# Mutating a minibinder against a Corynebacterium oxidoreductase

The target was an oxidoreductase from Corynebacterium.

Target sequence: MREADLRYLQEWVSTHAVVEAFVEPETIVNEMSVVLVDITGEFTRRRIGGPKGIDVISSTLGVPVYDVEETGYPQRMREKIERDRILRKREEQRERREKLQRERGESQ

Starting binder sequence: QKKNPPSKYNYYMSPEDLKYWEKILELAMEYLEYLEEEGGEEELDELEREIESLFEKMQARGNPSFSRQKKQVEKIFKKRRKQQ

Predicted complex (target, then binder):
């Protein structure tokens, strides 16, 4: 686990409220990583290398650490992602509608 | 491919401490909902007291690891009062 990533995670914990950590398994292409989620559903992700990284984050961050394969991601994280997606969709639709209205006005 | 040990709860935290944490999480989420909906000041004050009481109980159990989290939650409470 890189020192810069650990410092980033420590700072994130110290600046966000009610933080929980979710460990993601290694894959063929990716190292093991951790996702931190705060009370609002905001999150960040950093690589932790391998299983020793779990011990490092658990002994240093002072927040609950879960296995995402066992617990899943918290509902507040999923709700924030969905809310943000909906808001982006509405903004895109409004911009498209305004663009089409300008085009109709020009062709008249 | 390596599997992490199974756990719904923290490998490094006692079940008793997780119980307090889960209640803090529940109440803090309720607090934010009231705050966003501009809920009553009495309800917000009561939630603040309950959350602080739970943090104090965790500290009294000799587990200081959540003191930084308590500070962040208290900043949310102070921010509310400052905006009034």
């Amino acid at each position: 686990m890189r020192e810069a990533d650990l410092r980033y995670l420590q700072e994130w914990v110290s600046t966000h409220a009610v933080v929980e950590a979710f460990v993601e398994p290694e894959t063929i292409v990716n190292e093991m990583s951790v996702v931190l989620v705060d009370i609002t559903g905001e999150f960040t992700r950093r690589r932790i290398g391998g299983p020793k990284g779990i011990d490092v984050i658990s002994s240093t961050l002072g927040v609950p650490v879960y296995d995402v394969e066992e617990t899943g991601y918290p509902q507040r994280m999923r709700e924030k992602i969905e809310r943000d997606r909906i808001l982006r969709k509405r903004e895109e639709q409004r911009e498209r509608r305004e663009k089409l209205q300008r085009e109709r006005g020009e062709s008249q | 491919q390596k599997k992490n040990p199974p756990s719904k709860y923290n490998y490094y935290m006692s079940p008793e401490d997780l119980k307090y944490w889960e209640k803090i999480l529940e109440l803090a989420m309720e607090y934010l909902e009231y705050l966003e909906e501009e809920g009553g000041e009495e309800e917000l004050d009561e939630l603040e007291r309950e959350i602080e009481s739970l943090f104090e109980k965790m500290q009294a159990r000799g587990n200081p690891s959540f003191s930084r989290q308590k500070k962040q939650v208290e900043k949310i409470f102070k921010k509310r009062r400052k905006q009034q």

All structures and outcomes described here were computed, not measured.

## K2H

The binder's Lys2, in the N-terminal loop, had no lasting contact with the target. Histidine there was predicted to be harmless. It found no partner either, which probably explains the indifference, and the starting design remained the current lead.

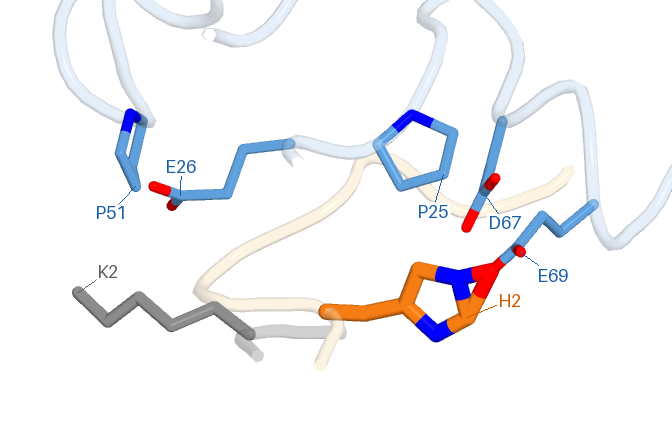
K2H, with the old side chain in gray, the new one in orange, and target residues Pro25, Glu26, Pro51, Asp67 and Glu69 in blue. Only one of the repeated predictions is pictured each time, with dashes for its possible hydrogen bonds; some don't hold up in repeat predictions, and the text doesn't count them.

## N4Q and F66W

In the binder's loops, Asn4 was free of the target, while Phe66 grazed target Gly62, Val63 and Pro64. Together, the mutations were predicted to weaken binding greatly. Gln4 stayed free and Trp66 grazed the same residues, so the contacts do not explain the loss.

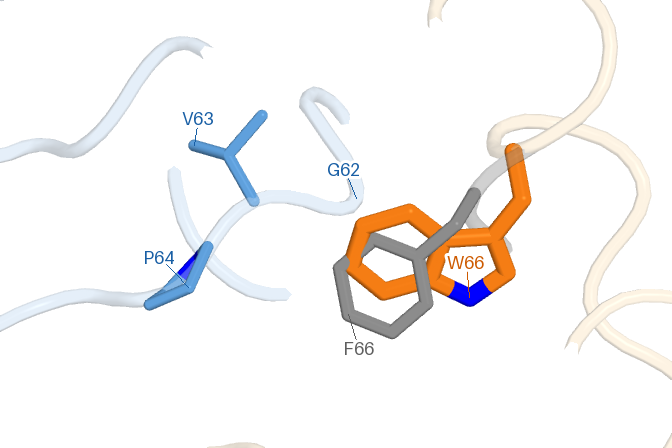
F66W beside target Gly62, Val63 and Pro64.

## K8A

Binder loop residue Lys8 brushed target Tyr66 and Glu70. Trimming it to alanine left predicted binding about the same. Ala8 made no steady contact, and binder Tyr11 gained a hydrogen bond to target Asp55. The lysine's charge seemed dispensable.

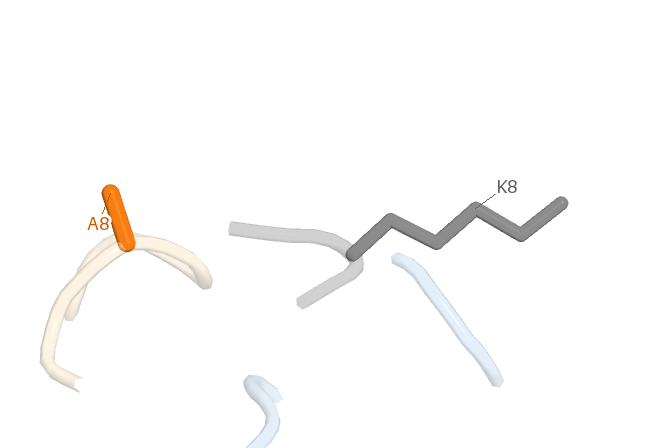
K8A, with the old binder laid onto the new pose and no target residue near enough to draw.

## Y9F and R68Y

Binder loop residue Tyr9 lightly touched target Val65 and Tyr66, and Arg68, in the binder's third helix, hydrogen-bonded to the backbone of target Leu61. The pair was predicted to be harmful. Phe9 settled against target Val23, Ile54, Val65, Tyr66 and Asp67, but Tyr68 lost the hydrogen bond and only skimmed target Ser14. That loss may have outweighed the new packing, although neither mutation was tested alone.

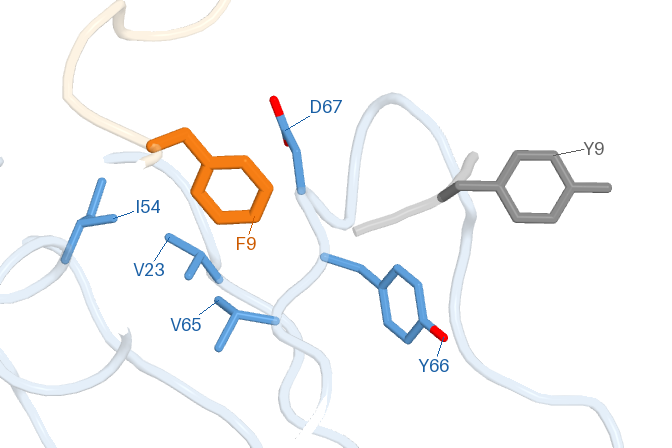
Y9F among target Val23, Ile54, Val65, Tyr66 and Asp67, with the old binder overlaid on the new pose.

## M29I and Q72H

Met29, in the binder's first helix, lay against target Ile39 and Arg76. Gln72, in its third, covered target Ser14 through Ala17 and hydrogen-bonded to the Ser14 backbone. Predicted binding weakened sharply. The pose shifted, with Ile29 retaining only Ile39 and His72 only Ser14, and binder Gln69 lost its hydrogen bonds to target Val13 and His16. The less flexible replacements may have fitted the surface poorly.

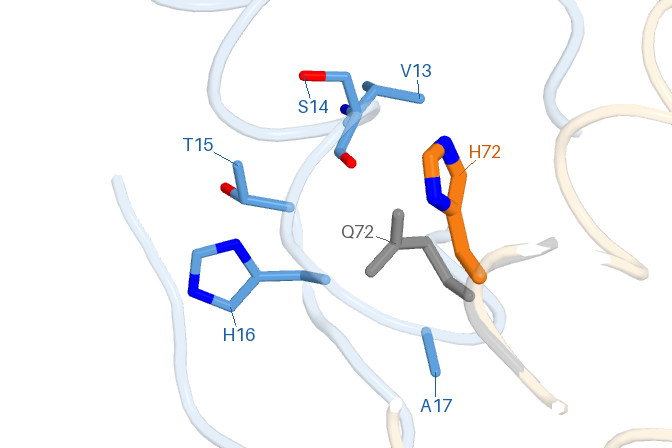
Q72H alongside target Val13 through Ala17.

## F66L and Q69M

Binder Phe66 made only glancing contact, whereas Gln69, in the third helix, hydrogen-bonded to the backbone of target Val13, His16, Val18 and Val19 and also rested against target Val63. This variant was predicted to be very harmful. The binder shifted, and neither Leu66 nor Met69 held a steady contact. Methionine cannot reproduce an amide's hydrogen bonds, making Q69M the likelier cause, though it was not isolated.

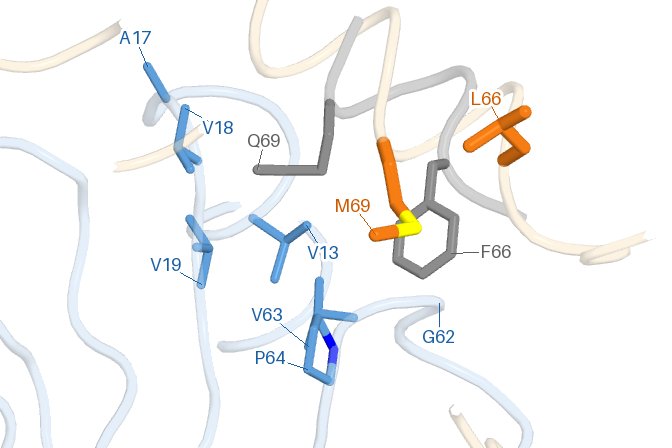
Q69M and F66L with target Val13, Ala17 through Val19, and Gly62 through Pro64.

## Q72H

Binder Gln72, which spanned target Ser14 through Ala17, was now mutated alone. Histidine was predicted to weaken binding. It kept the Ser14 hydrogen bond and the Ala17 contact but let go of Thr15 and His16. Binder Gln69 again lost its bonds to target Val13 and His16, suggesting that the ring disturbed this neighbor one helical turn away. The larger loss in the earlier pair implied an added cost from M29I.

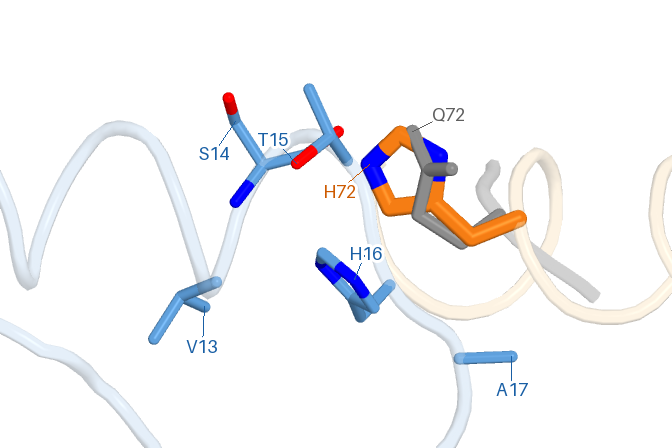
Q72H as a single mutation, with target Val13 through Ala17.

## M13F

Met13, in a binder loop, rested on target Pro64. Phenylalanine was predicted to make little difference. Its ring reached target Gly62 and Val63 as well, so the site appeared to accept either hydrophobic side chain without rewarding the broader contact.

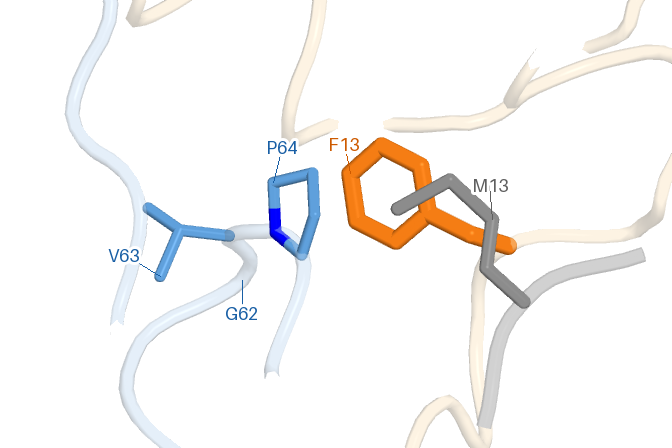
M13F near target Gly62, Val63 and Pro64.

## L32P

Leu32, in the binder's first helix, leaned on target Ile39. Proline was predicted to be severely harmful, and the binder could not be placed reliably. Proline lacks the backbone NH needed for helical hydrogen bonding, so it probably distorted the helix.

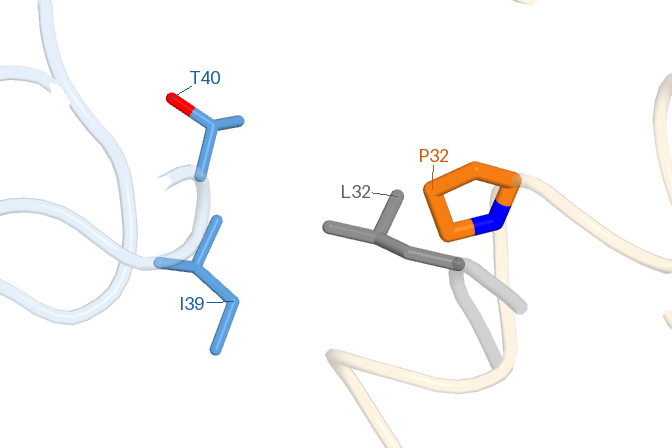
L32P with target Ile39 and Thr40.

## K2L and Q69F

This variant replaced the binder's unengaged Lys2 and its Gln69, which bonded to the target backbone around His16. A large weakening of binding was predicted, and the pose became uncertain. Phe69 was the more plausible cause, since its bulky ring offers no substitute for those hydrogen bonds.

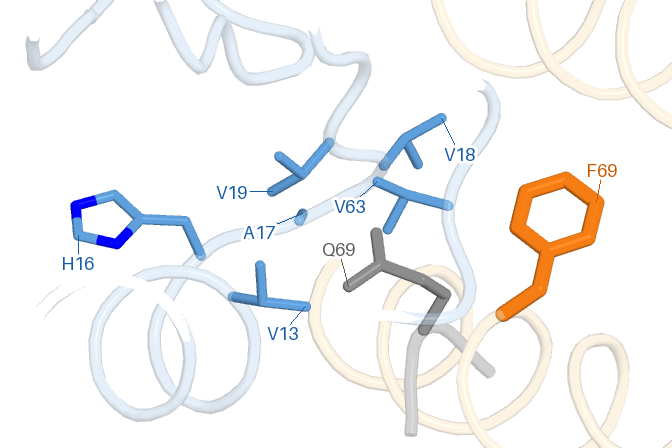
Q69F with target Val13, His16 through Val19, and Val63.

## N4P and Y12E

In the binder's N-terminal loop, Asn4 had no regular partner and Tyr12 lay against target Ser58. The mutations were predicted to be harmless. Pro4 stayed unengaged, Glu12 brushed target Ser59, and binder Tyr11 gained packing and a hydrogen bond with target Asp55. The ring at position 12 was apparently expendable, or its loss was offset.

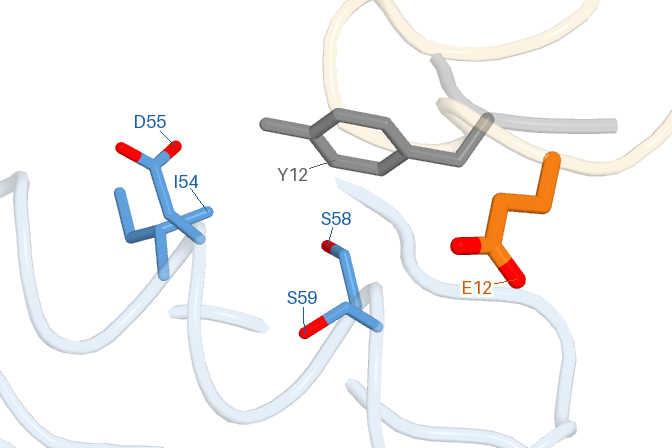
Y12E beside target Ile54, Asp55, Ser58 and Ser59.

## K2M and N10L

Binder Lys2 had no stable contact, while Asn10, in the same loop, sat against target Pro64. The variant was predicted to bind more weakly. Met2 remained free, Leu10 met target Val23, Ile54, Tyr66 and Asp67, and binder Gln69 lost its packing against target Val19. Leucine may have drawn the loop into a less favorable arrangement, but its effect was not isolated.

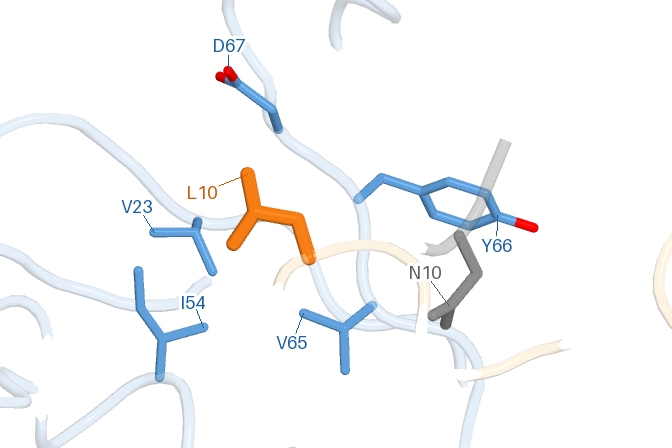
N10L with target Val23, Ile54 and Val65 through Asp67, the old binder superimposed on the new pose.

## Y12N and P64E

Binder Tyr12 contacted target Ser58, and the binder's own Pro64, also in a loop, had no steady partner. Together these mutations were predicted to strengthen binding, and the variant replaced the starting design as the current lead.

Asn12 grazed target Ser58 and Ser59, and Glu64 stayed unengaged. Binder Tyr11 gained packing and a hydrogen bond with target Asp55, while binder Met13 reached target Val63. Similar contacts had appeared in neutral variants, so they do not readily explain the gain.

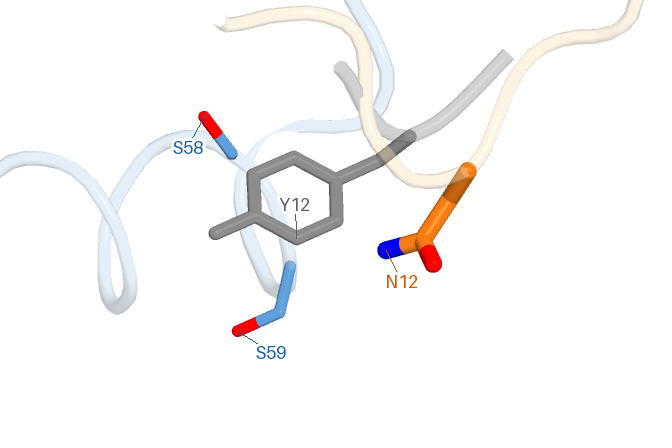
Y12N near target Ser58 and Ser59, with the old binder laid onto the new pose.

## M29Y and L32I

In the current lead, Met29 and Leu32 of the first helix both met target Ile39. Mutating them was predicted to weaken binding substantially. Both replacements still touched Ile39, and Tyr29 reached target Arg76, but binder Gln69 lost target Val63 and binder Gln72 lost its bond to target Ser14. Altered shapes on the first helix may have unsettled the third.

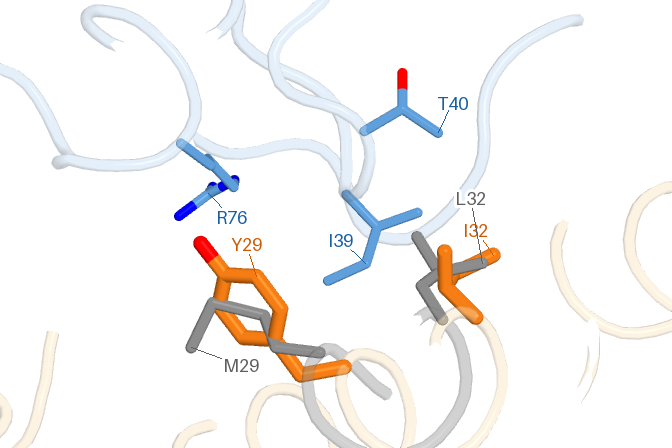
M29Y and L32I with target Ile39, Thr40 and Arg76.

## Q69D

Binder Gln69, bonded to the backbone of target Val13, His16, Val18 and Val19, was mutated by itself. Aspartate was predicted to be highly harmful, leaving no dependable pose. It is shorter, charged and unable to donate side-chain hydrogen bonds. Like the methionine and phenylalanine variants, this pointed to a need for glutamine's amide.

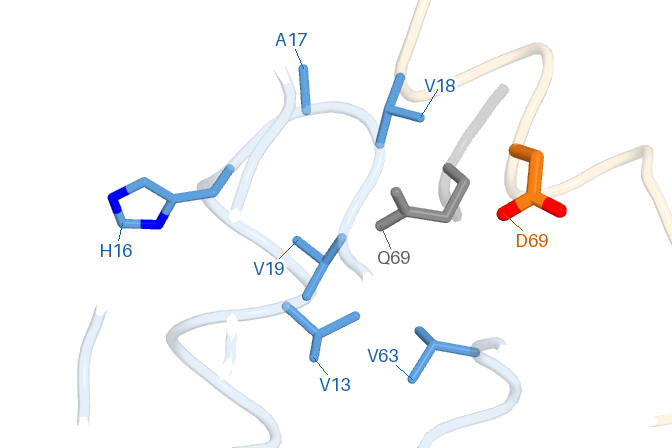
Q69D with target Val13, His16 through Val19, and Val63.

## A28Q and E36Y

On the binder's first helix, Ala28 sat against target Ile39, and Glu36 just reached target Arg83. Binding was predicted to weaken greatly, and no trustworthy placement emerged. Glutamine may have been too large for the space beside Ile39, although Tyr36 could also have contributed.

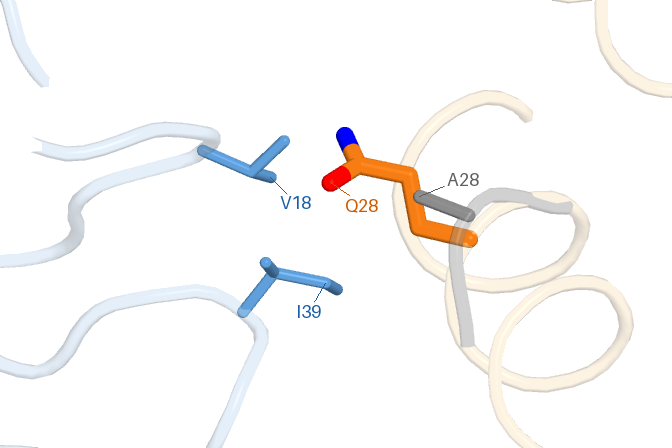
A28Q near target Val18 and Ile39, with the variant laid onto the earlier design's pose.

## R68V

Binder Arg68 extended from the third helix to hydrogen-bond with the backbone of target Leu61. Valine was predicted to be helpful, and R68V joined Y12N and P64E in the current lead. Val68 gave up that bond and nestled against target Val13 and Ser14, while binder Trp21 lost contact with target Val19. Compact nonpolar packing probably suited this site better than a flexible arginine or the bulky tyrosine tried earlier.

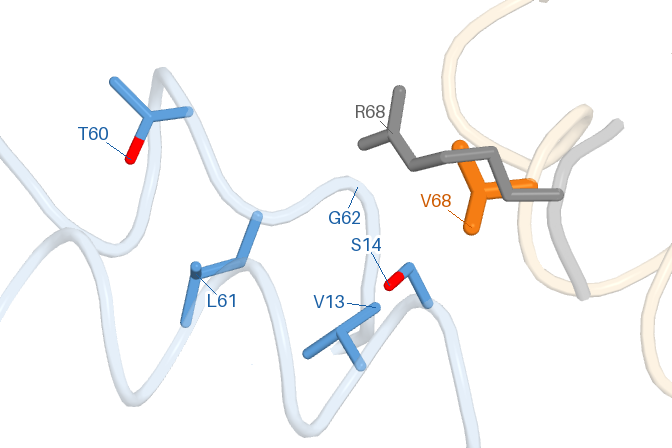
R68V with target Val13, Ser14 and Thr60 through Gly62.

## Y9K and Q72V

In the current lead, Tyr9 lay against target Val23, Ile54 and Val65 through Asp67, with a backbone hydrogen bond to target Ser58. Binder Gln72 still covered target Ser14 through Ala17. The pair was predicted to strengthen binding, and both mutations were kept.

Lys9 only skimmed target Tyr66, Asp67, Glu70 and Thr71. Val72 lost the Ser14 hydrogen bond but fitted against target Ser14, His16 and Ala17. Binder Trp21, Leu32 and Gln69 gained contacts with target Val19, Thr40 and Val13, respectively. Valine may have accommodated Gln69 better than histidine did, and lysine may have suited the nearby acids, but their effects were not separated.

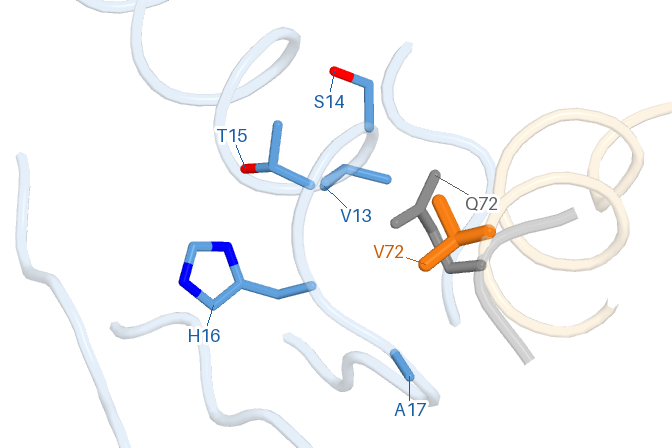
Q72V alongside target Val13 through Ala17.

## The final design

The best design carried Y9K, Y12N, P64E, R68V and Q72V. It was predicted to bind far more strongly than the starting design, with a confidently modelled interface.

Final binder sequence: QKKNPPSKKNYNMSPEDLKYWEKILELAMEYLEYLEEEGGEEELDELEREIESLFEKMQARGNESFSVQKKVVEKIFKKRRKQQ

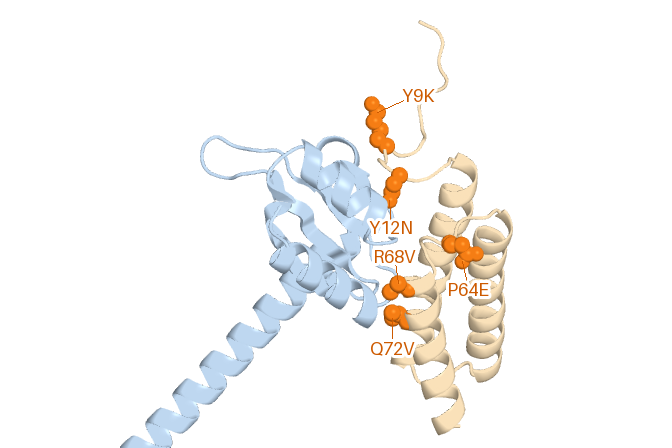
The final complex, with the target in pale blue, the binder in pale orange and the mutated side chains as orange spheres.

## What this target wants from a binder

Above all, the predictions favor glutamine at binder position 69, hydrogen-bonded to the backbone of target Val13, His16, Val18 and Val19. Beside it they favor compact nonpolar side chains facing target Val13 through Ala17: valine at 68 and, on the evidence of a paired mutation, at 72.

Along the first helix, they favor retaining small Ala28 and hydrophobic Met29 and Leu32 around target Ile39, Thr40 and Arg76. Binder Trp21 and Leu25 covered target Val18, with Trp21 also hydrogen-bonding to target Glu20, though neither was mutated.

The N-terminal loop was more tolerant. In the final model, binder Tyr11 occupied the patch around target Val23, Ile54 and Tyr66 and paired its backbone with target Val65. Binder Asn12 bonded to the backbone of target Ser58, Val63 and Val65, while binder Met13 joined Phe66 against target Pro64.

The predictions argue against replacing binder Gln69, placing histidine at 72 or putting proline at 32. Less certainly, they disfavor extra bulk at 28 or 66 and reshaping 29. Added contacts alone were a poor guide, since several variants that gained them while loosening Gln69 were predicted to bind more weakly.